# Refining an antibody Fv against a Streptomyces STAS domain-containing protein

The starting antibody covered a mixed surface of loops and helices on its target, a STAS domain-containing protein from Streptomyces. At one side, loops presented a tryptophan among several aspartates. At the other, helices offered a largely hydrophobic face rich in leucine.

Target sequence: MTLQLPDGFRLKTVPTEAGDLCVRVIGDLDWDTADELTKVARGHLESGTPSRALRLDFTDLATCDSTGLAALLMIHRCAVATGRRLYLDHMPDRLVRLLELTGTLAHLTGAEEGAGRGTEER

Starting design: VH: EVQLVESGGGLVQPGGSLRLSCAASGFTFSDDNMNWVRQAPGKGLEWVSYISSSGSKIYYADSVKGRFTISRDNAKNSLYLQMNSLRAEDTAVYYCARLGLTFDPSDDDLENSYWGQGTLVTVSS VL: DIVMTQSPLSLPVTPGEPASISCRSSQSYENPYGYLLVDWYLQKPGQSPQLLIYLGLLRASGVPDRFSGSGSGTDFTLKISRVEAEDVGVYYCMQETKPITFGQGTRLEIK

Backbone model:
């Protein structure tokens, strides 16, 4: 019998029907784990894969601290640099509040001026 | 009101052991990563150890690895530091602390950092 | 380990005047948003440290707007626009990467 650890960090990567790549972030996004997410995301964005966008799915996100925020900003920078779209799906309310407090929500979600196409809303 | 109350400090001979406790109240202790930070008399702050909210991730400063053990009991809202093989350079006030930003569903708690009053550990012959 | 070096170590200030405290990391962060990983603490005489600035630039609850933080690369700064008597104490920068490290402290005193 295998016991599940309560705060195990995992990344589950699947393609979507639209050809986007979805990375499900499970557990704590903090100073111990932020580098792994950045590495996986950058690898997908920089590899020249046929996927059109990268989706980060936060349905099972437990916590996010300042190192997690720095990682999300770096991933977004990489997406812009590679000409790919980044989507932050299913953000829990506490992550949205962190992004609002730091003034990064519009930047990370593409809700800024000039992004008036039908982006997915939160 | 948030409180962190350390206890267990005292005078001990080199090579001895002490166990520090920290009682937490006024917040959801089980949601927070916790730290021990020490301050030698007249000196600056030095991080000692970290434990994640569930207790599954634990880190130590190099100066204490192998001698100190951090633990927590979320049912009792308590943080612990077992200190073995104590040395004169371990003499300090030891603080239990919540450092850095973590999630809190309350708007007031996103930027919170909490420190206890500290407990003095003196290692001297 | 990242060493945080503060300057000056002792800072006598006349009340009403500005003050500036520098903190320099021994390494640049690879992530250009690494300034979000620097916090500032104040330890008033006889008290435990208290958070002053987090995410490099945001004031903690109850901290007056005369305090501000900034930084980039290896250089981080805490500014006090008008020093008051209640600002006396030791200021520490802290960086949040592994392992967590503090600067050596800057003692602010009233002349």
């Amino acid at each position: 019998m295998t016991l599940q650890l309560p705060d195990g960090f995992r990344l589950k990567t699947v393609p979507t029907e639209a050809g986007d790549l979805c990375v499900r972030v499970i557990g704590d996004l903090d100073w111990d784990t932020a580098d792994e997410l950045t590495k996986v995301a950058r690898g997908h964005l920089e590899s020249g894969t046929p996927s059109r966008a990268l989706r980060l799915d936060f349905t099972d996100l437990a916590t996010c601290d300042s190192t997690g925020l720095a990682a999300l900003l770096m991933i977004h920078r990489c997406a812009v640099a590679t000409g790919r779209r980044l989507y932050l799906d299913h953000m829990p309310d506490r992550l949205v509040r962190l992004l609002e407090l730091t003034g990064t929500l519009a930047h990370l979600t593409g809700a800024e001026e000039g992004a008036g196409r039908g982006t997915e809303e939160r | 009101e948030v409180q962190l109350v350390e206890s267990g400090g005292g005078l001990v001979q080199p090579g001895g052991s002490l166990r520090l406790s920290c009682a937490a109240s006024g917040f959801t202790f089980s949601d927070d990563n916790m730290n021990w930070v020490r301050q030698a008399p007249g000196k600056g702050l030095e991080w000692v150890s970290y434990i994640s909210s569930s207790g599954s991730k634990i880190y130590y400063a190099d100066s204490v690895k192998g001698r100190f053990t951090i633990s927590r009991d979320n049912a009792k809202n308590s943080l612990y530091l077992q200190m073995n093989s104590l040395r004169a350079e371990d003499t300090a006030v030891y603080y239990c602390a919540r450092l850095g930003l973590t999630f809190d569903p309350s708007d007031d708690d996103l930027e919170n950092s909490y420190w206890g009053q500290g407990t003095l550990v003196t290692v001297s012959s | 380990d990242i060493v945080m070096t503060q300057s000056p170590l002792s800072l006598p200030v006349t009340p009403g005047e500005p003050a500036s405290i520098s903190c320099r990391s021994s390494q640049s962060y690879e992530n250009p948003y690494g300034y979000l990983l620097v916090d500032w603490y104040l330890q008033k005489p006889g008290q435990s440290p208290q958070l002053l600035i987090y995410l490099g630039l945001l004031r903690a609850s109850g901290v007056p707007d005369r305090f501000s933080g900034s930084g980039s690369g290896t250089d981080f700064t805490l500014k006090i626009s008008r020093v008051e008597a209640e600002d006396v104490g030791v200021y520490y920068c802290m960086q949040e990467t592994k392992p967590i490290t503090f600067g050596q402290g800057t003692r602010l005193e009233i002349k």

Structures and outcomes alike were computed rather than measured, with a model scoring each interface. Binder residues are marked HC (heavy chain) or LC (light chain), and unmarked residues belong to the target. Numbering is sequential along each chain and follows no antibody scheme. Each trial was made on the current lead, initially the starting design.

1. LC P32L left predicted affinity about the same and was not kept. In CDR-L1, the proline had rested against Met74 and Arg77. Leucine retained only Arg77, and neighbouring LC Asn31 stopped packing against Ala70, so the larger side chain found no new partner.

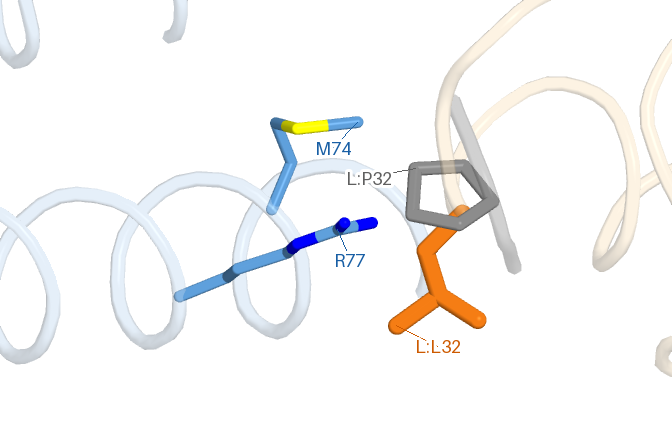
LC P32L beside Met74 and Arg77, with the old side chain gray, the new one orange and target residues blue. Throughout, dashed lines are the polar contacts of just the one model drawn; a bond that most other predictions lack is treated as absent in the text.

2. HC D107N with LC L37F had a neutral predicted effect, and the current lead stood. HC Asp107 had only grazed Arg97, and asparagine made no consistent contact. LC Phe37 lay against Thr67 and Ala70 where leucine had met Ser66 and Thr67, apparently an even trade along one helix.

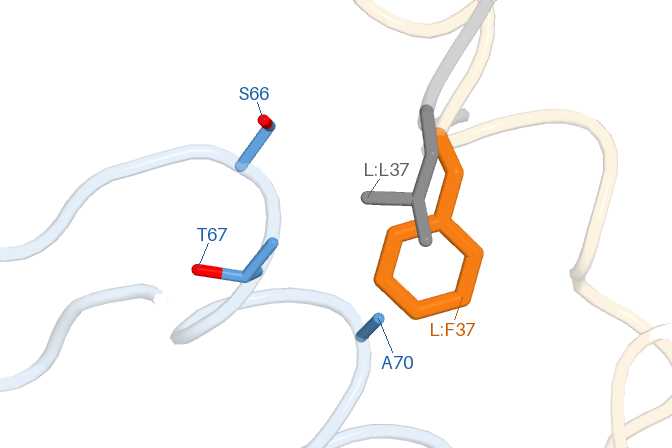
LC L37F with Ser66, Thr67 and Ala70.

3. HC Y50Q with LC K98E was predicted to destabilize the complex and was dropped. Both original side chains had leaned on Trp31, and the lysine had formed a salt bridge with Asp32. The variant could not be placed reliably. Removing an aromatic ring and putting a negative charge near an aspartate are both plausible causes.

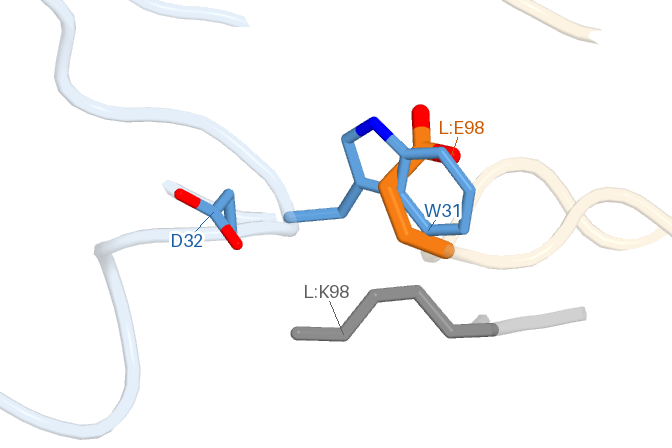
LC K98E laid onto the earlier design's pose, near Trp31 and Asp32.

4. HC L110Q with LC Y54Q scored level with the current lead and was set aside. HC Leu110 had packed against target Leu101, which the framework residue LC Tyr54 only brushed. Neither glutamine held a contact, and HC Phe103 lost Leu95, suggesting that these interactions contributed little in this pose.

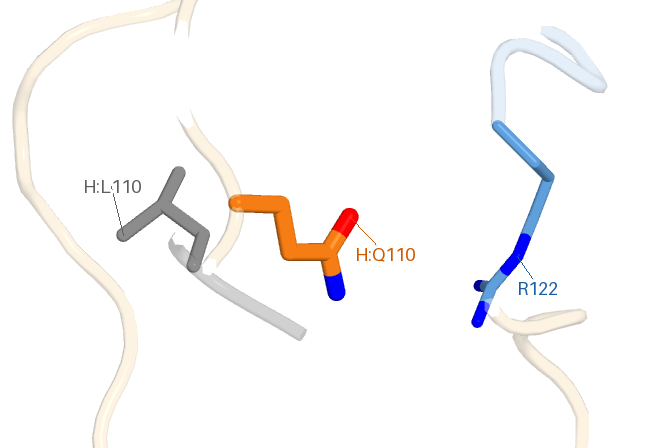
HC L110Q near Arg122, with the old binder laid onto the new pose.

5. HC S56Y brought neither a predicted gain nor a loss and was not retained. A hydrogen bond to Asp7 gave way to ring packing against Pro6 and Asp7. Elsewhere, HC Tyr50 gained a hydrogen bond to Trp31 while HC Lys57 lost its salt bridge to Asp30. Such exchanges may have cancelled out.

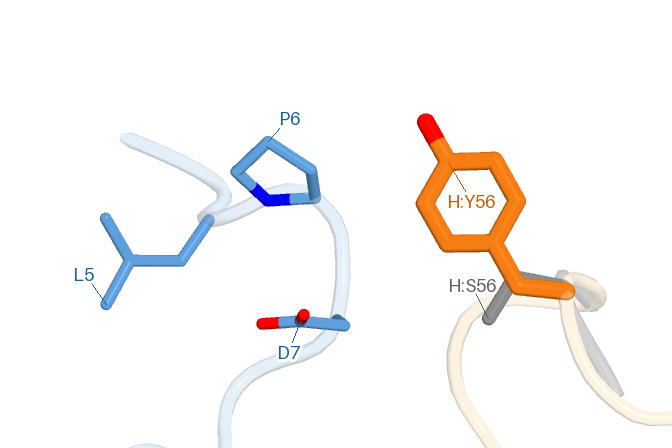
HC S56Y with Leu5, Pro6 and Asp7, the old binder laid onto the new pose.

6. LC K98R made essentially no difference to the score, so lysine stayed. Arginine preserved both the packing against Trp31 and the salt bridge with Asp32, as might be expected of another long, positively charged side chain.

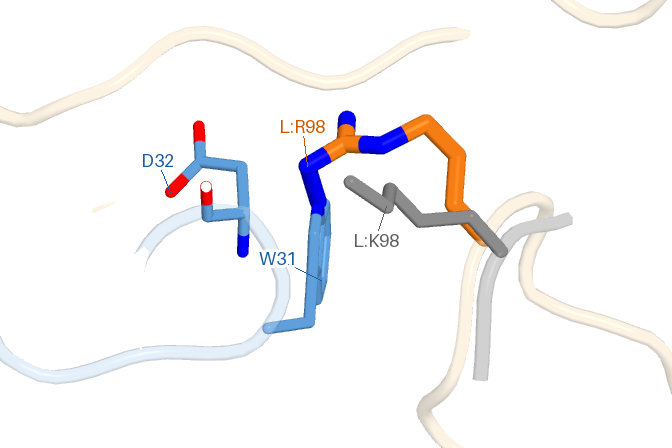
LC K98R beside Trp31 and Asp32.

7. With LC L55T, predicted affinity decreased, and the change was discarded. This CDR-L2 leucine had sat against Ser66. Threonine is shorter and more polar and may have filled the space less well, although the variant gave no dependable pose with which to check this.

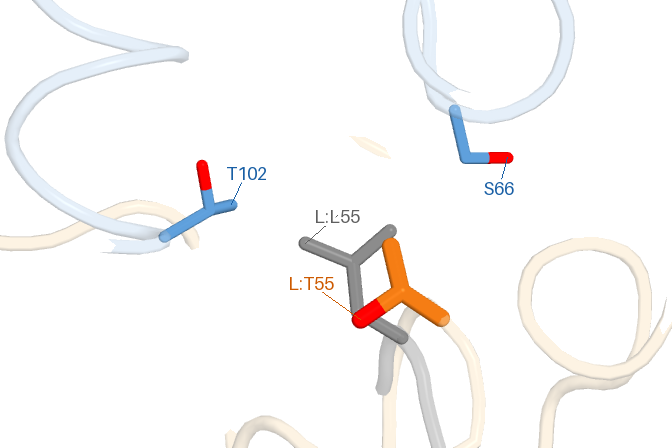
LC L55T with Ser66 and Thr102.

8. HC S54K, HC F103L and LC L55I together were neutral by the score and were not adopted. HC Lys54 gave up the serine's hydrogen bond to Asp7. HC Leu103 made a backbone hydrogen bond with Cys64 and reached Leu98, but lacked the phenylalanine's contacts with Thr63 and Arg94. LC Ile55 still met Ser66, consistent with that position suiting a sizeable aliphatic side chain.

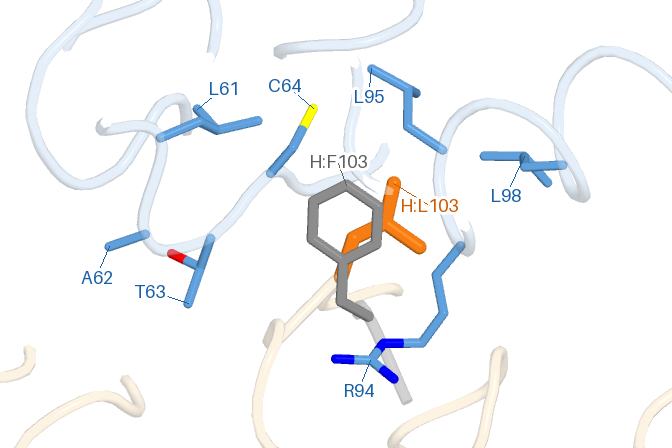
HC F103L among Leu61 to Cys64, Arg94, Leu95 and Leu98.

9. HC S106D produced a predicted loss and was rejected. The serine had no regular partner on the target, and the variant's placement was uncertain, so contacts do not explain the result. Another negative charge in the already acidic CDR-H3 may have altered the loop's shape.

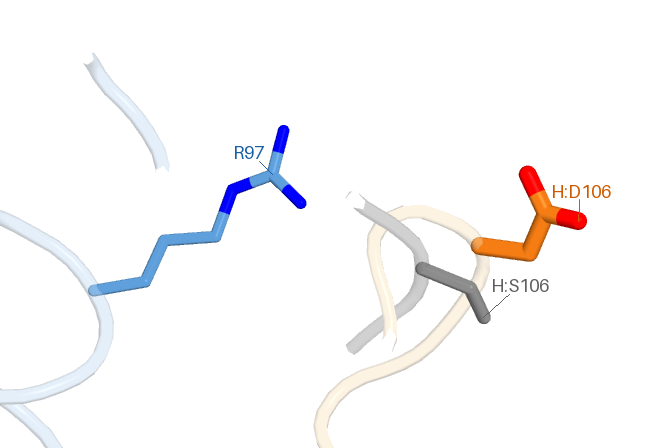
HC S106D laid onto the earlier design's pose, near Arg97.

10. HC L101Y with HC P105F gave a large predicted gain and became the current lead. The proline had made no lasting contact, whereas HC Phe105 nestled among Leu61, Ala62, Thr63, Cys64, Pro92, Arg94 and Leu95. It also formed a backbone hydrogen bond with Ala62. HC Tyr101 gave up the leucine's contact with Leu98 and only skimmed Asp65 and Ser66. The pose shifted, adding hydrogen bonds from HC Asn33 to Asp30 and from HC Tyr50 to Asp32, while HC Lys57 lost its salt bridge to Asp30. Burying an aromatic ring and freeing a backbone NH, which proline lacks, could explain the gain, but neither change was tested alone.

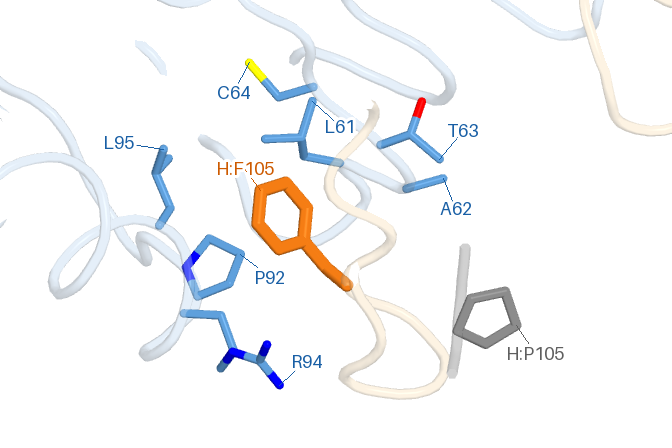
HC P105F among Leu61 to Cys64, Pro92, Arg94 and Leu95, with the old binder laid onto the new pose.

11. The combination of HC S52T, HC D104N and LC L57D was inferior by the score and was dropped. Each position lost an interaction: the hydrogen bond from HC Ser52 to Asp7, the packing of HC Asp104 against Thr63, and that of LC Leu57 against Thr102. Aspartate is a poor substitute for leucine's nonpolar surface, though any of these changes could have been responsible.

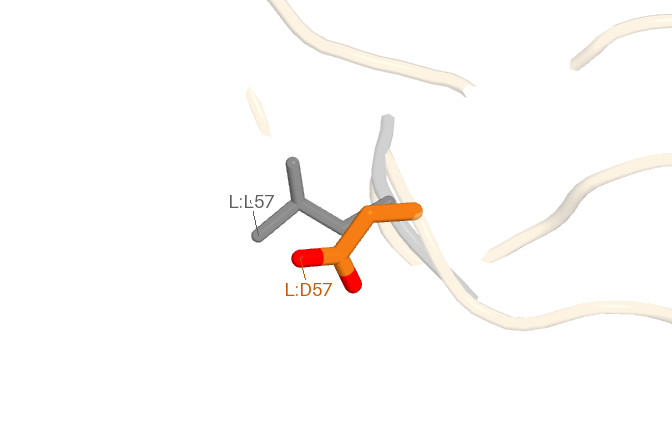
LC L57D with the old binder laid onto the new pose and no target residue close enough to draw.

12. For HC N33G with LC L58Q, the predicted effect was strongly negative, and neither was kept. Glycine removed the hydrogen bond from HC Asn33 to Asp30. LC Gln58 maintained the leucine's packing against target Leu101 and added a hydrogen bond to its backbone. This makes the glycine the likelier cause, although CDR-L1 also lost contacts with Thr102 and Thr104.

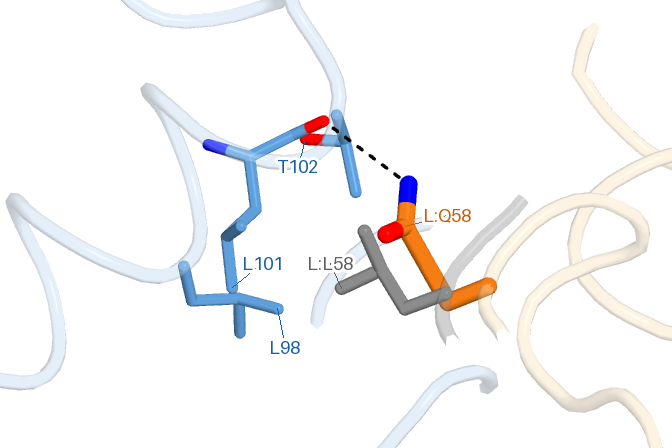
LC L58Q beside Leu98, Leu101 and Thr102.

13. LC T97G decreased predicted affinity, so threonine remained. It had touched Trp31 only lightly, and glycine actually gained a backbone hydrogen bond to that residue. The contacts therefore do not account for the loss, which might reflect a more flexible CDR-L3.

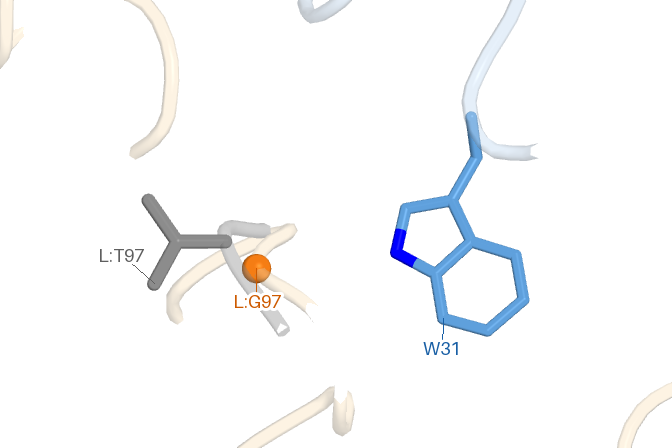
LC T97G next to Trp31.

14. HC K57R was predicted to stabilize the complex and was carried forward. In the current lead, lysine had merely rested against Asp32. Arginine kept that contact and added a salt bridge, probably because its longer reach and broad guanidinium group met the carboxylate better. The backbone of LC Thr97 also gained a hydrogen bond to Trp31.

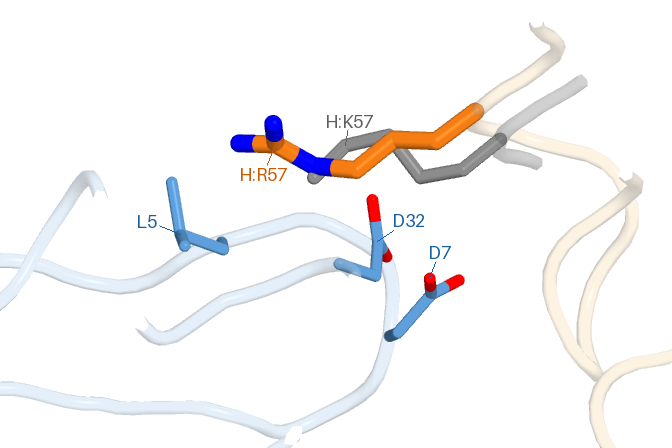
HC K57R with Leu5, Asp7 and Asp32.

15. HC S52N, HC F103L and LC E30L together were superior by the score, and all were kept. HC Asn52 hydrogen-bonded to both Asp7 and Asp32, where serine had reached only Asp7. HC Leu103 preserved the backbone bond with Cys64 and exchanged Leu98 for Arg94. LC Leu30 spread across Ala70, Leu73 and Met74, a nonpolar patch where glutamate had met only Met74. Both the extra hydrogen bond and the closer hydrophobic match may have helped, but their shares are unknown.

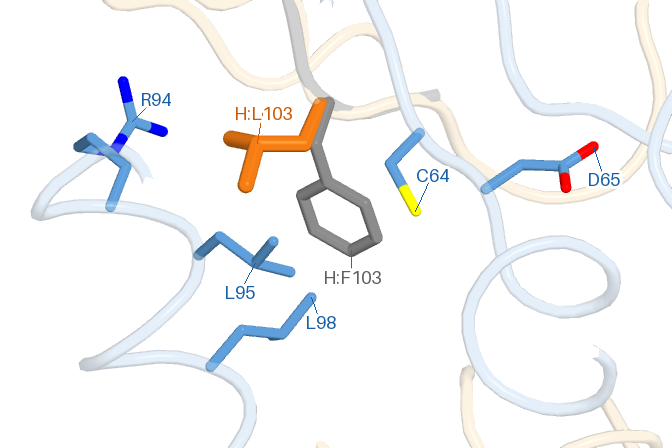
HC F103L with Cys64, Asp65, Arg94, Leu95 and Leu98.

The best design came from trial 15 and was far superior to the start by the score, with a confidently modelled interface. It carried HC S52N, K57R, L101Y, F103L and P105F, together with LC E30L.

Final design: VH: EVQLVESGGGLVQPGGSLRLSCAASGFTFSDDNMNWVRQAPGKGLEWVSYINSSGSRIYYADSVKGRFTISRDNAKNSLYLQMNSLRAEDTAVYYCARLGYTLDFSDDDLENSYWGQGTLVTVSS VL: DIVMTQSPLSLPVTPGEPASISCRSSQSYLNPYGYLLVDWYLQKPGQSPQLLIYLGLLRASGVPDRFSGSGSGTDFTLKISRVEAEDVGVYYCMQETKPITFGQGTRLEIK

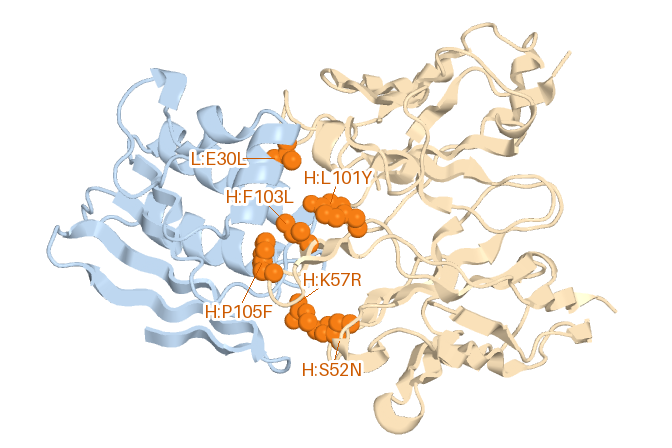
The whole final complex, with the target pale blue, the binder pale orange and side chains that differ from the start as orange spheres.

For this target, the predictions favored an aromatic side chain at HC 105, seated between the Leu61 to Cys64 loop and Pro92, Arg94 and Leu95, in company with HC Tyr101. Nearby, either phenylalanine or leucine at HC 103 supported a backbone bond to Cys64. Around Asp7, Asp30 and Asp32, they favored hydrogen-bond donors and positive charge: asparagine at HC 33 and HC 52, and arginine at HC 57. Trp31 was well served by HC Tyr50 and by lysine or arginine at LC 98, while the helical face suited aliphatic residues at LC 30, LC 55 and LC 57.

The predictions disfavored threonine at LC 55, aspartate at HC 106 and glycine at LC 97, the latter two despite replacing residues with little target contact. Acidic residues at LC 57 or LC 98, glutamine at HC 50 or LC 58, and glycine at HC 33 also appeared in predicted losses, though only alongside other changes.